The target was the TfoX N-terminal domain-containing protein from Candidatus Levybacteria, and the binder was a minibinder of 73 residues.

Target sequence: MELKDLLVEQIETLGQIRFSNSFGWICVYTGKNLFAGYKVVDNNILLLWLILSPDEFKNSLDEGFIKFDFGKTWAEIEITGEDDIQRIIPFLKNAFDYSKEREQIKKLK
Starting binder sequence: SIEDLKDEIEETELLIHMNTHLLKREIRKYGRGEATLEEVLRTIRNIEELERKRERLEARVEELEEEEAEEQQ

Computed backbone of the complex, before any changes:
């Protein structure tokens, strides 16, 4: 099973999500809210970006993520093996939950 | 709405940034013979298309903001 398949499997277990192919990237949404994006580069290497809650963003830097210089809590990681997939699962869940939280805040305004 | 369009602009700017990071990686690899020119050019074209999309969205926002200003007179 390729790393891409493993990543997609984990993303699909989070809940109701939408994938969109946008300009060379697969973008992942809860409704209208983008919370992750990935791309297969080289043979079986994945670039992954996540929008994390502020606290979990700080935790991610200890787990091999680096700051993605666009937003305040955007983190990126290069996935090269199954160990990386297992390590990022909590961060995928946080990104999904945070995206739903942001959606609720938008609706209240 | 104007807010929806501004959200699209931000998403478009994100995609430009993501592809710019990818392009830097591809150019470095191309110099080492580890990526093809076609990969590099494809990423450049994606950035160009995104930039045109951003310009179209920005023009639409400006148009709607001008219409709102005129309606308040």
């Amino acid at each position: 099973m390729e790393l891409k398949d493993l990543l997609v499997e984990q993303i699909e277990t989070l809940g109701q999500i939408r994938f969109s192919n946008s300009f060379g990237w697969i973008c992942v949404y809860t409704g209208k809210n983008l919370f992750a994006g990935y791309k297969v580069v080289d043979n079986n290497i994945l670039l992954l970006w996540l929008i994390l809650s502020p606290d979990e963003f700080k935790n991610s830097l200890d787990e091999g993520f680096i700051k993605f210089d666009f937003g305040k809590t955007w983190a990126e990681i290069e996935i090269t093996g199954e160990d990386d997939i297992q390590r990022i699962i909590p961060f995928l869940k946080n990104a999904f939950d945070y995206s739903k939280e942001r959606e609720q805040i938008k609706k209240l305004k | 709405s104007i807010e929806d369009l501004k959200d699209e602009i931000e998403e478009t700017e994100l995609l430009i940034h993501m592809n710019t990071h990818l392009l830097k990686r591809e150019i470095r690899k191309y110099g080492r013979g580890e990526a093809t020119l076609e990969e590099v050019l494809r990423t450049i074209r994606n950035i160009e298309e995104l930039e045109r999309k951003r310009e179209r969205l920005e023009a639409r926002v400006e148009e709607l903001e001008e219409e709102e200003a005129e309606e308040q007179q």

Every structure, contact and change in binding described here was computed by a model; none was measured in an experiment.

The candidate carrying L14Y and N19F was strongly disfavored by the calculation, and the starting design remained the running best. Both positions are on the binder's first helix. Leu14 had rested against the target's Leu34, Phe70 and Trp74, while the side chain of Asn19 had hydrogen-bonded to the backbone of the target's Phe23 and to Trp25. The model could not place the mutated helix reliably, so no new contacts can be read. A likely factor is that phenylalanine's side chain cannot form the hydrogen bonds asparagine made, but the two mutations were not separated.

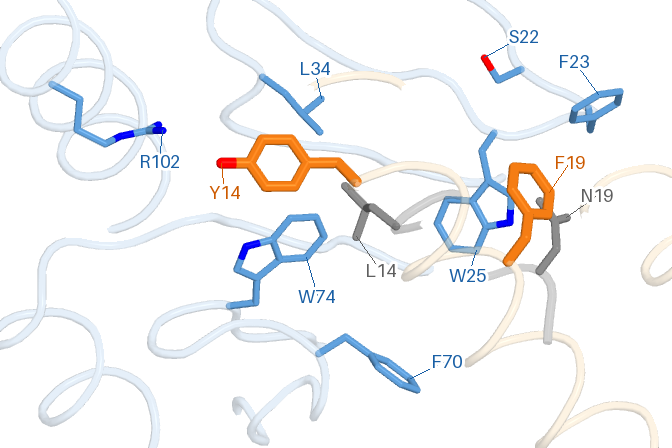
L14Y and N19F in close-up, with the old side chains in gray, the new ones in orange and target residues including Phe23, Trp25, Phe70 and Trp74 in blue. These views use one predicted model apiece and draw its polar contacts as dashes; the discussion ignores those that don't recur across predictions.

E10R was neither favored nor disfavored by the calculation, and it was not carried forward. Glu10, on the first helix, had made only slight contact with the target's Phe70. The longer arginine lay more fully against that ring, yet the prediction hardly moved. The reversal of charge also made no visible difference, perhaps because Arg10 gained no charged partner on the target.

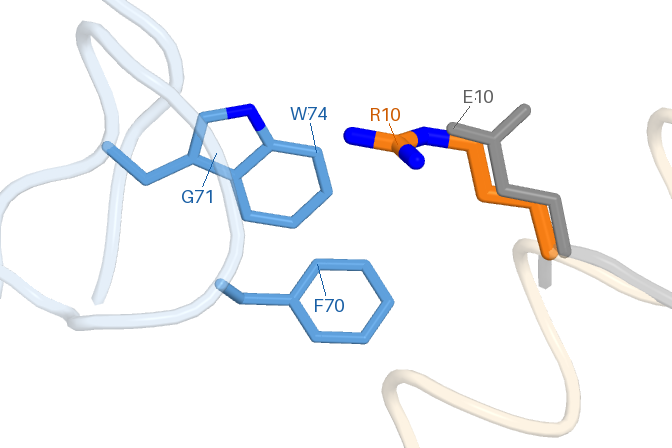
E10R in close-up, with the target's Phe70, Gly71 and Trp74.

With L14V and R25D combined, the candidate was strongly disfavored, and the running best stayed as it was. Leu14 had filled a greasy site formed by the target's Leu34, Phe70 and Trp74. Arg25, further along the same helix, had touched Val41 and paired its charge with Glu78. No trustworthy placement came out of the model for either new residue. The plainest inference concerns charge: aspartate at position 25 would put a negative group where a positive one had faced the target's glutamate. Valine is also smaller than leucine, and the pair cannot be untangled.

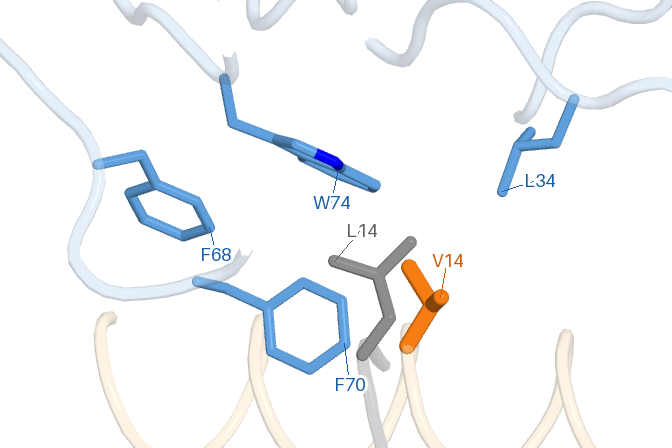
L14V in close-up, with the target's Leu34, Phe68, Phe70 and Trp74.

L22A and R25T, made together, were strongly disfavored by the calculation, so neither was kept. Leu22 had covered part of the target's Lys39, and Arg25 had held its salt bridge to Glu78 and its contact with Val41. Again the predicted pose was too uncertain to show what replaced them. Threonine has no charge to offer Glu78 and alanine has far less surface than leucine, so both changes probably removed something useful, in unknown proportions.

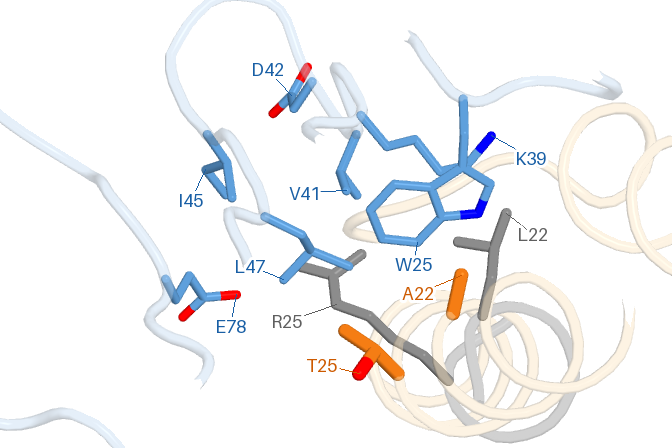
L22A and R25T in close-up, with target residues including Trp25, Lys39, Val41, Asp42 and Glu78.

The calculation disfavored the pairing of E10D with R25K, and the running best was unchanged. Asp10 lost even the slight touch on the target's Phe70 that Glu10 had made. Lys25 kept a positive charge but paired with Glu76 instead of Glu78, and it no longer lay against Val41. Nearby, the binder's Lys29 lost its salt bridge to the target's Asp42. Charge alone therefore did not seem sufficient at position 25, although the share owed to E10D is unknown.

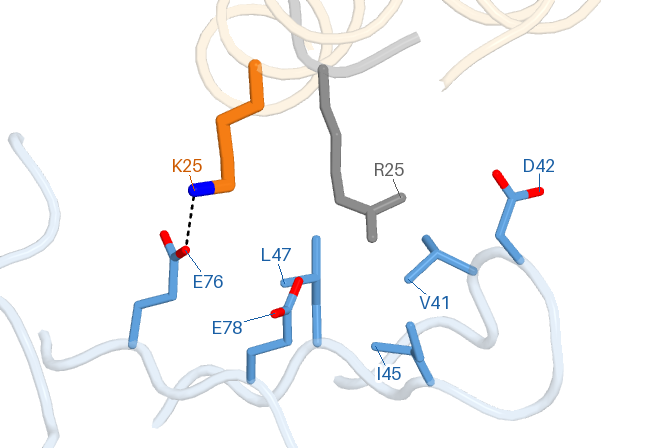
R25K in close-up, with target residues including Val41, Asp42, Glu76 and Glu78.

L22M was disfavored by the calculation and was dropped. Leucine had touched only Lys39 at this place, whereas methionine reached Trp25, Lys39 and Val41. The wider contact came with a loss elsewhere: the binder's Asn19 gave up its hydrogen bond to Trp25. That lost polar contact may have outweighed the added greasy surface.

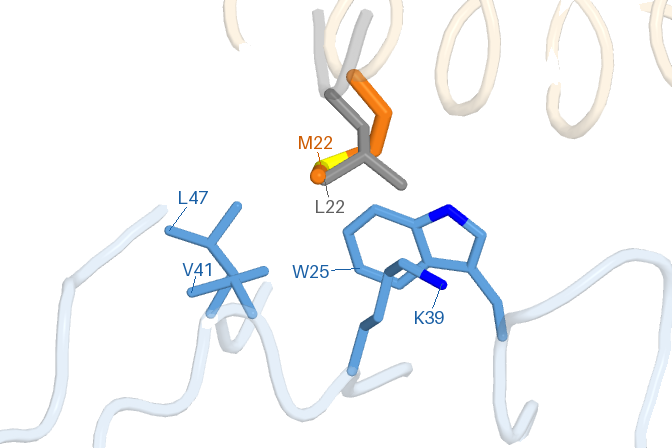
L22M in close-up, with the target's Trp25, Lys39, Val41 and Leu47.

The candidate with M18Q and E49D was strongly disfavored, leaving the running best in place. Met18 had sat among three aromatic residues of the target, Trp25, Trp49 and Phe68. Glu49, on the binder's second helix, had lain against Phe23. The model gave no dependable pose for the double mutant. Glutamine is polar and would be expected to suit an aromatic, greasy pocket less well than methionine. E49D is a smaller change that keeps the charge, but its part was not tested separately.

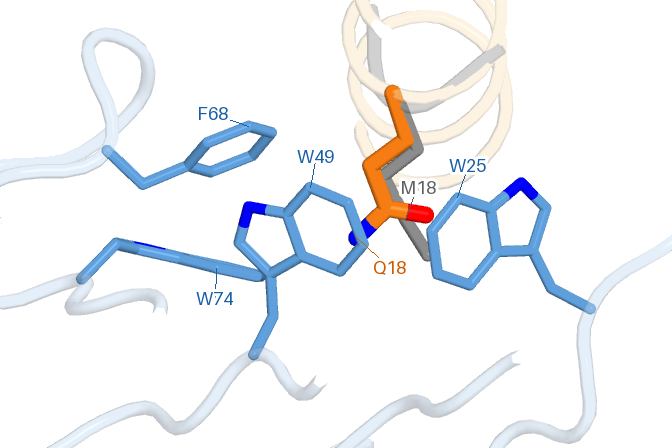
M18Q laid onto the earlier design's pose, with the target's Trp25, Trp49, Phe68 and Trp74.

R25F was disfavored by the calculation, and arginine was retained. Phenylalanine still rested against the target's Val41, as arginine had, but the salt bridge to Glu78 was gone. Because this mutation was made alone, the comparison is clean: keeping the greasy contact did not compensate for the change. Loss of the charge pair is the natural explanation.

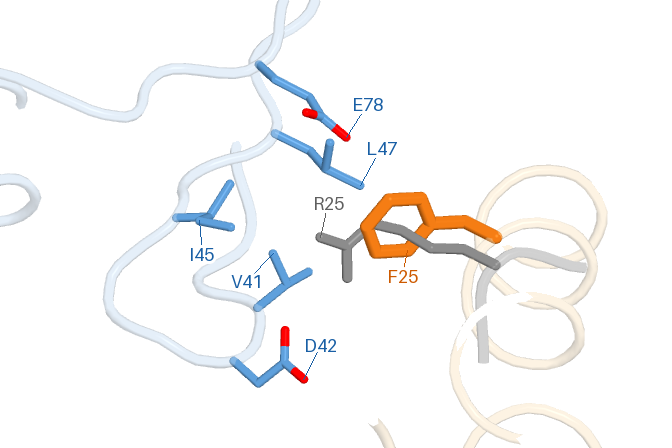
R25F in close-up, with target residues including Val41, Asp42, Ile45 and Glu78.

M18Y, also made alone, was strongly disfavored, and Met18 stayed. Methionine is flexible and had fitted between Trp25, Trp49 and Phe68 of the target. With tyrosine there, the model no longer settled on a believable arrangement, so the new contacts are unknown. Tyrosine's bulky, rigid ring was probably hard to accommodate in a site already lined with aromatic side chains.

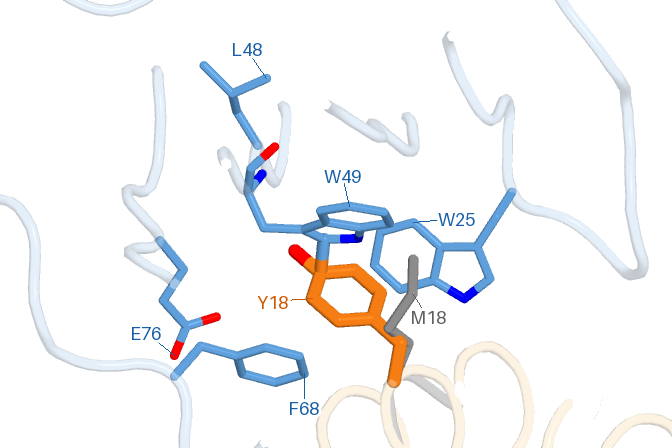
M18Y in close-up, with target residues including Trp25, Trp49, Phe68 and Glu76.

Strongly disfavored, too, was the candidate joining N19F to L22T, and it was set aside. Asn19 had supplied hydrogen bonds to the backbone of Phe23 and to Trp25, and Leu22 had lain over Lys39. Neither replacement could be placed with any certainty. Phenylalanine could not have restored the hydrogen bonds, and threonine offers a smaller, more polar surface than leucine. The calculation does not show which mattered more.

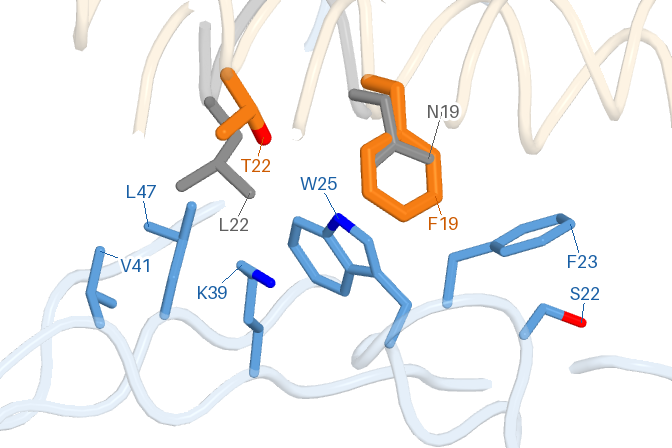
N19F and L22T in close-up, with target residues including Ser22, Phe23, Trp25 and Lys39.

E10F and R25Y together were disfavored by the calculation and were not adopted. Phe10 gained fuller contact with the target's Phe70. Tyr25 still touched Val41 and exchanged the salt bridge with Glu78 for a hydrogen bond. On paper little was lost, but a neutral hydroxyl does not replace arginine's full charge, which may account for the result. The effect of E10F remains unresolved.

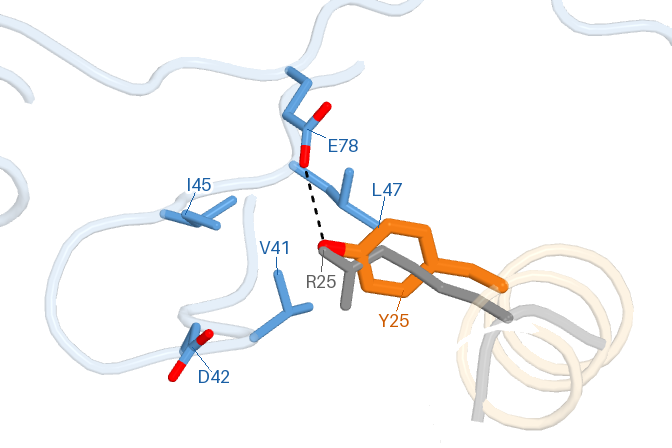
R25Y in close-up, with target residues including Val41, Asp42, Ile45 and Glu78.

H21R was favored by the calculation and became part of the running best. His21, on the first helix, had touched only Phe68 of the target. Arginine kept that contact and added a salt bridge to Glu76. The mutation was made alone, so the gain belongs to it, and the new pairing of opposite charges is the likely cause.

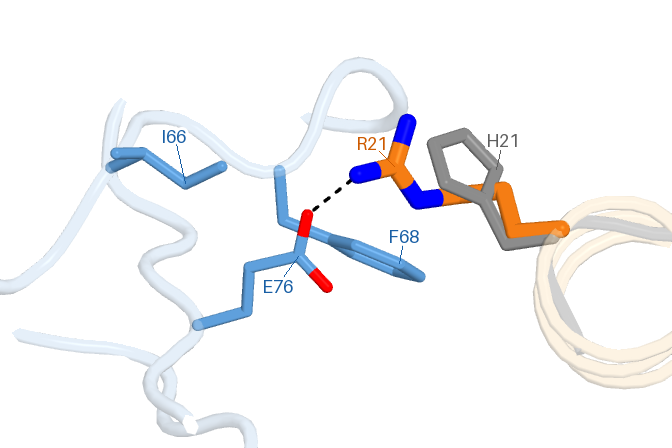
H21R in close-up, with the target's Ile66, Phe68 and Glu76.

On this updated background, E10A with L50M was disfavored, and the running best did not change. Ala10 kept only a trace of Glu10's contact with the target's Phe70. On the second helix, Met50 still lay against Phe23, just as Leu50 had. Asn19 lost its hydrogen bond to the backbone of Phe23, which may have contributed. Neither mutation can be blamed individually.

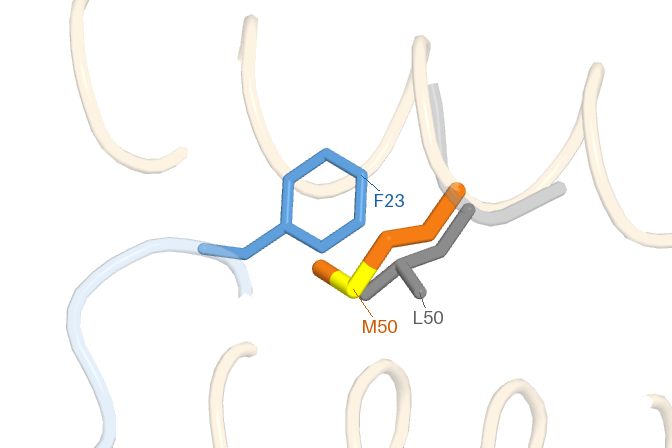
L50M in close-up, with the target's Phe23.

The candidate bearing M18F and R25L was strongly disfavored by the calculation, so both original residues stayed. Phe18 was placed against Trp25, Trp49 and Phe68 and also reached Trp74. Leu25, by contrast, held no stable contact with the target, where Arg25 had touched Val41 and bridged to Asp42 and Glu78. His17 also lost its contact with Phe68 and its hydrogen bond to the backbone of Asp69. The missing charge at position 25 is a plausible cause, though M18F may have added to the harm.

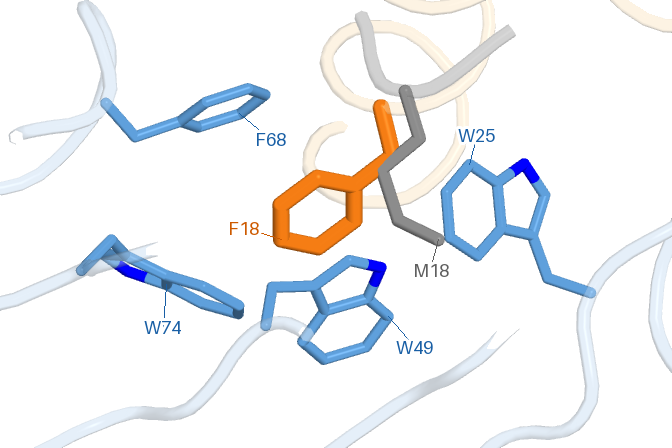
M18F in close-up, with the target's Trp25, Trp49, Phe68 and Trp74.

N19H plus L22F was disfavored, and the running best held. His19 hydrogen-bonded to Ser22, through both its side chain and its backbone, and lay against Phe23 and Trp25. Phe22 spread over Trp25, Lys39, Val41 and Leu47. Despite this larger local contact, Glu13 came away from Phe70, and Arg25 lost both Val41 and its salt bridge to Asp42. The bulkier side chains may have shifted the helix at the expense of its neighbors.

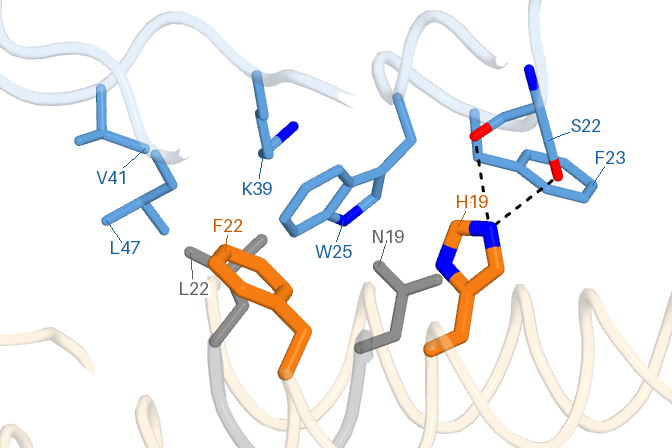
L22F and N19H in close-up, with target residues including Ser22, Phe23, Trp25, Lys39 and Val41.

L14I and N46Y, introduced together, were favored by the calculation and were carried forward. Ile14 stayed against Trp49, Phe68 and Trp74 but gave up Phe70. Tyr46, on the second helix, rested on Phe23, as Asn46 had. Around them contacts were exchanged: Glu10 gained Trp74 and His17 a hydrogen bond to Glu76, while Arg21 lost its touch on Phe68. An aromatic ring at position 46 plausibly suits Phe23 better than a small polar group, but the credit cannot be divided.

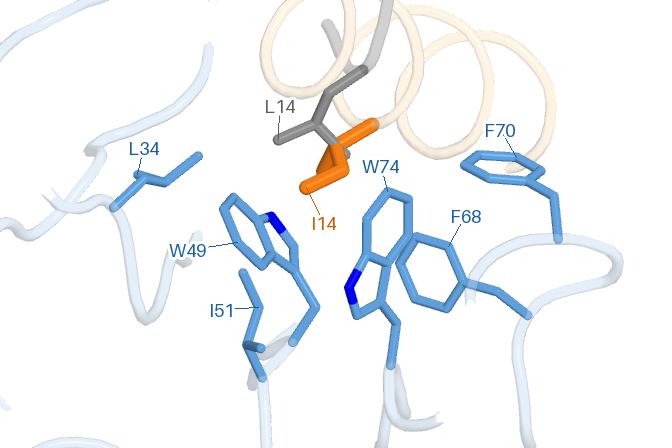
L14I in close-up, with target residues including Leu34, Trp49, Phe68, Phe70 and Trp74.

H17P, paired with E66A, was disfavored by the calculation, and neither entered the running best. His17 had touched Phe68 and Phe70 and hydrogen-bonded to Glu76; Pro17 kept no enduring contact. Residue 66, on the second helix, did not meet the target before or after. Proline generally fits poorly within a helix and cannot supply histidine's hydrogen bond, so it is the more probable source of the loss.

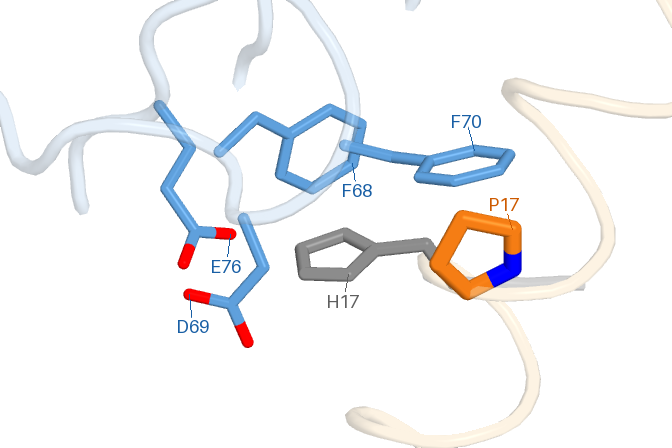
H17P in close-up, with the target's Phe68, Asp69, Phe70 and Glu76.

Together, H17L and M18A were favored, and both joined the running best. Leu17 exchanged histidine's hydrogen bond to Glu76 for contact with Phe68, Asp69 and Trp74. Ala18, though much smaller than methionine, still touched Trp25, Trp49 and Phe68. Leu22 gained Trp25, and Arg21 regained Phe68. A greasy residue at position 17 suits the aromatic surface there, but which of the two mutations helped is not known.

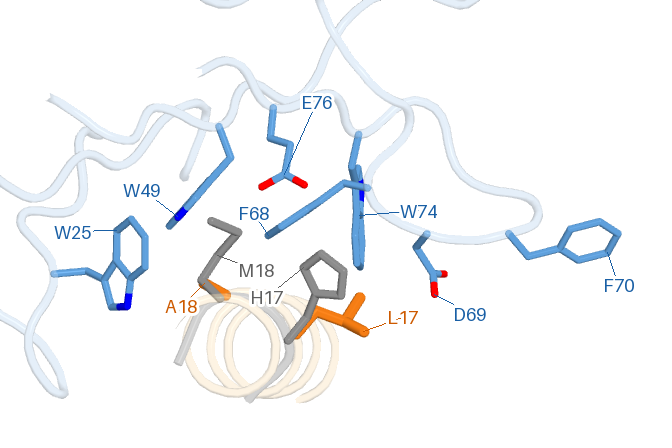
M18A and H17L in close-up, with target residues including Trp25, Trp49, Phe68, Trp74 and Glu76.

L17F and L50A were favored by the calculation as a pair and replaced the previous residues in the running best. Phe17 lay against Phe68, Asp69 and Phe70, giving up Trp74. Ala50 kept its contact with Phe23 despite its smaller size. Ile14 gained Leu34 and Phe70, and Glu13 recovered Phe70, while Glu10 lost its salt bridge to Lys72. An aromatic side chain among the target's phenylalanines is a reasonable source of the gain, though L50A was never tested alone.

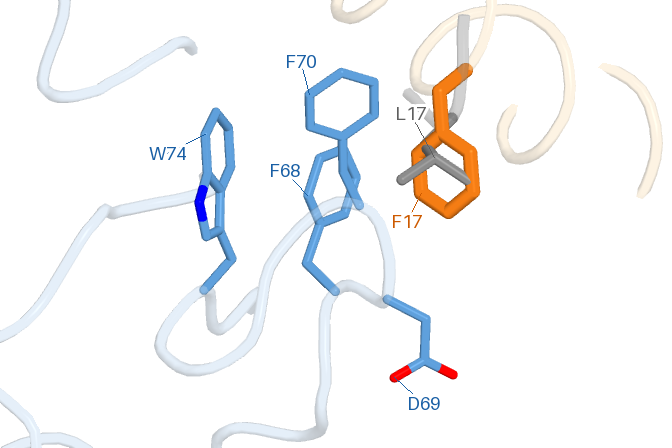
L17F in close-up, with the target's Phe68, Asp69, Phe70 and Trp74.

This last candidate was the overall best, strongly favored by the calculation over the starting design. It differed from it by L14I, H17F, M18A, H21R, N46Y and L50A.

Best binder sequence: SIEDLKDEIEETEILIFANTRLLKREIRKYGRGEATLEEVLRTIRYIEEAERKRERLEARVEELEEEEAEEQQ

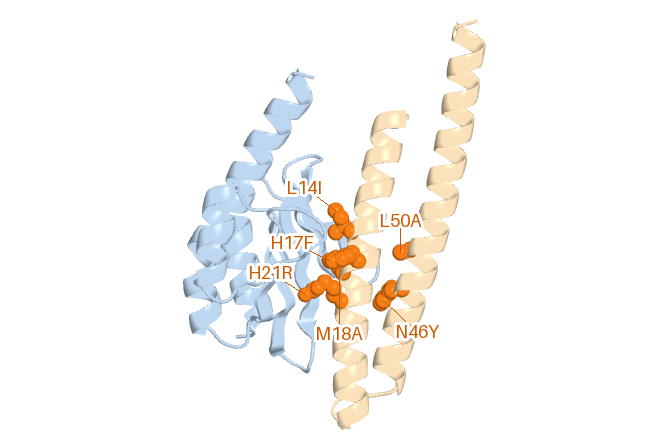
The whole final complex, with the target in pale blue, the binder in pale orange and the side chains that differ from the start as orange spheres.

For this target, the predictions favored a first helix that is greasy where it meets the aromatic surface and positively charged where it meets the acidic residues. Position 14 faces Leu34, Trp49, Phe70 and Trp74 and was best served by leucine or isoleucine; the candidates with smaller valine or bulkier tyrosine fared badly, though always alongside another mutation. Position 17, beside Phe68 to Phe70, accepted leucine and then phenylalanine in favored pairs, while proline appeared in a disfavored one. Position 18 lies close to Trp25 and worked as methionine or alanine. Tyrosine alone was strongly disfavored there, and glutamine and phenylalanine failed in combinations.

Arginine was the clearest need at positions 21 and 25. At 21 it paired with Glu76 while touching Phe68. At 25 it bridged to Asp42 and Glu78, and no replacement tried was favored, whether acidic, neutral, greasy or even lysine. Asn19 is best kept for its hydrogen bonds to Trp25 and the backbone of Phe23, since the candidates with phenylalanine or histidine there lost ground. Leu22 is also best left alone: methionine was disfavored by itself, even with more contacts, and alanine, threonine and phenylalanine did no better in pairs.

The second helix plays a narrower part, mostly against Phe23. Tyrosine at 46 and alanine at 50 both belonged to favored pairs, but their separate value is unproven. Position 10, at the edge near Phe70, offered little: arginine changed nothing, and no other residue tried there appeared in a favored candidate. The predictions therefore advise against removing the charge at 25, crowding position 18 with a large ring, or giving up the hydrogen bonds of Asn19 for extra greasy surface.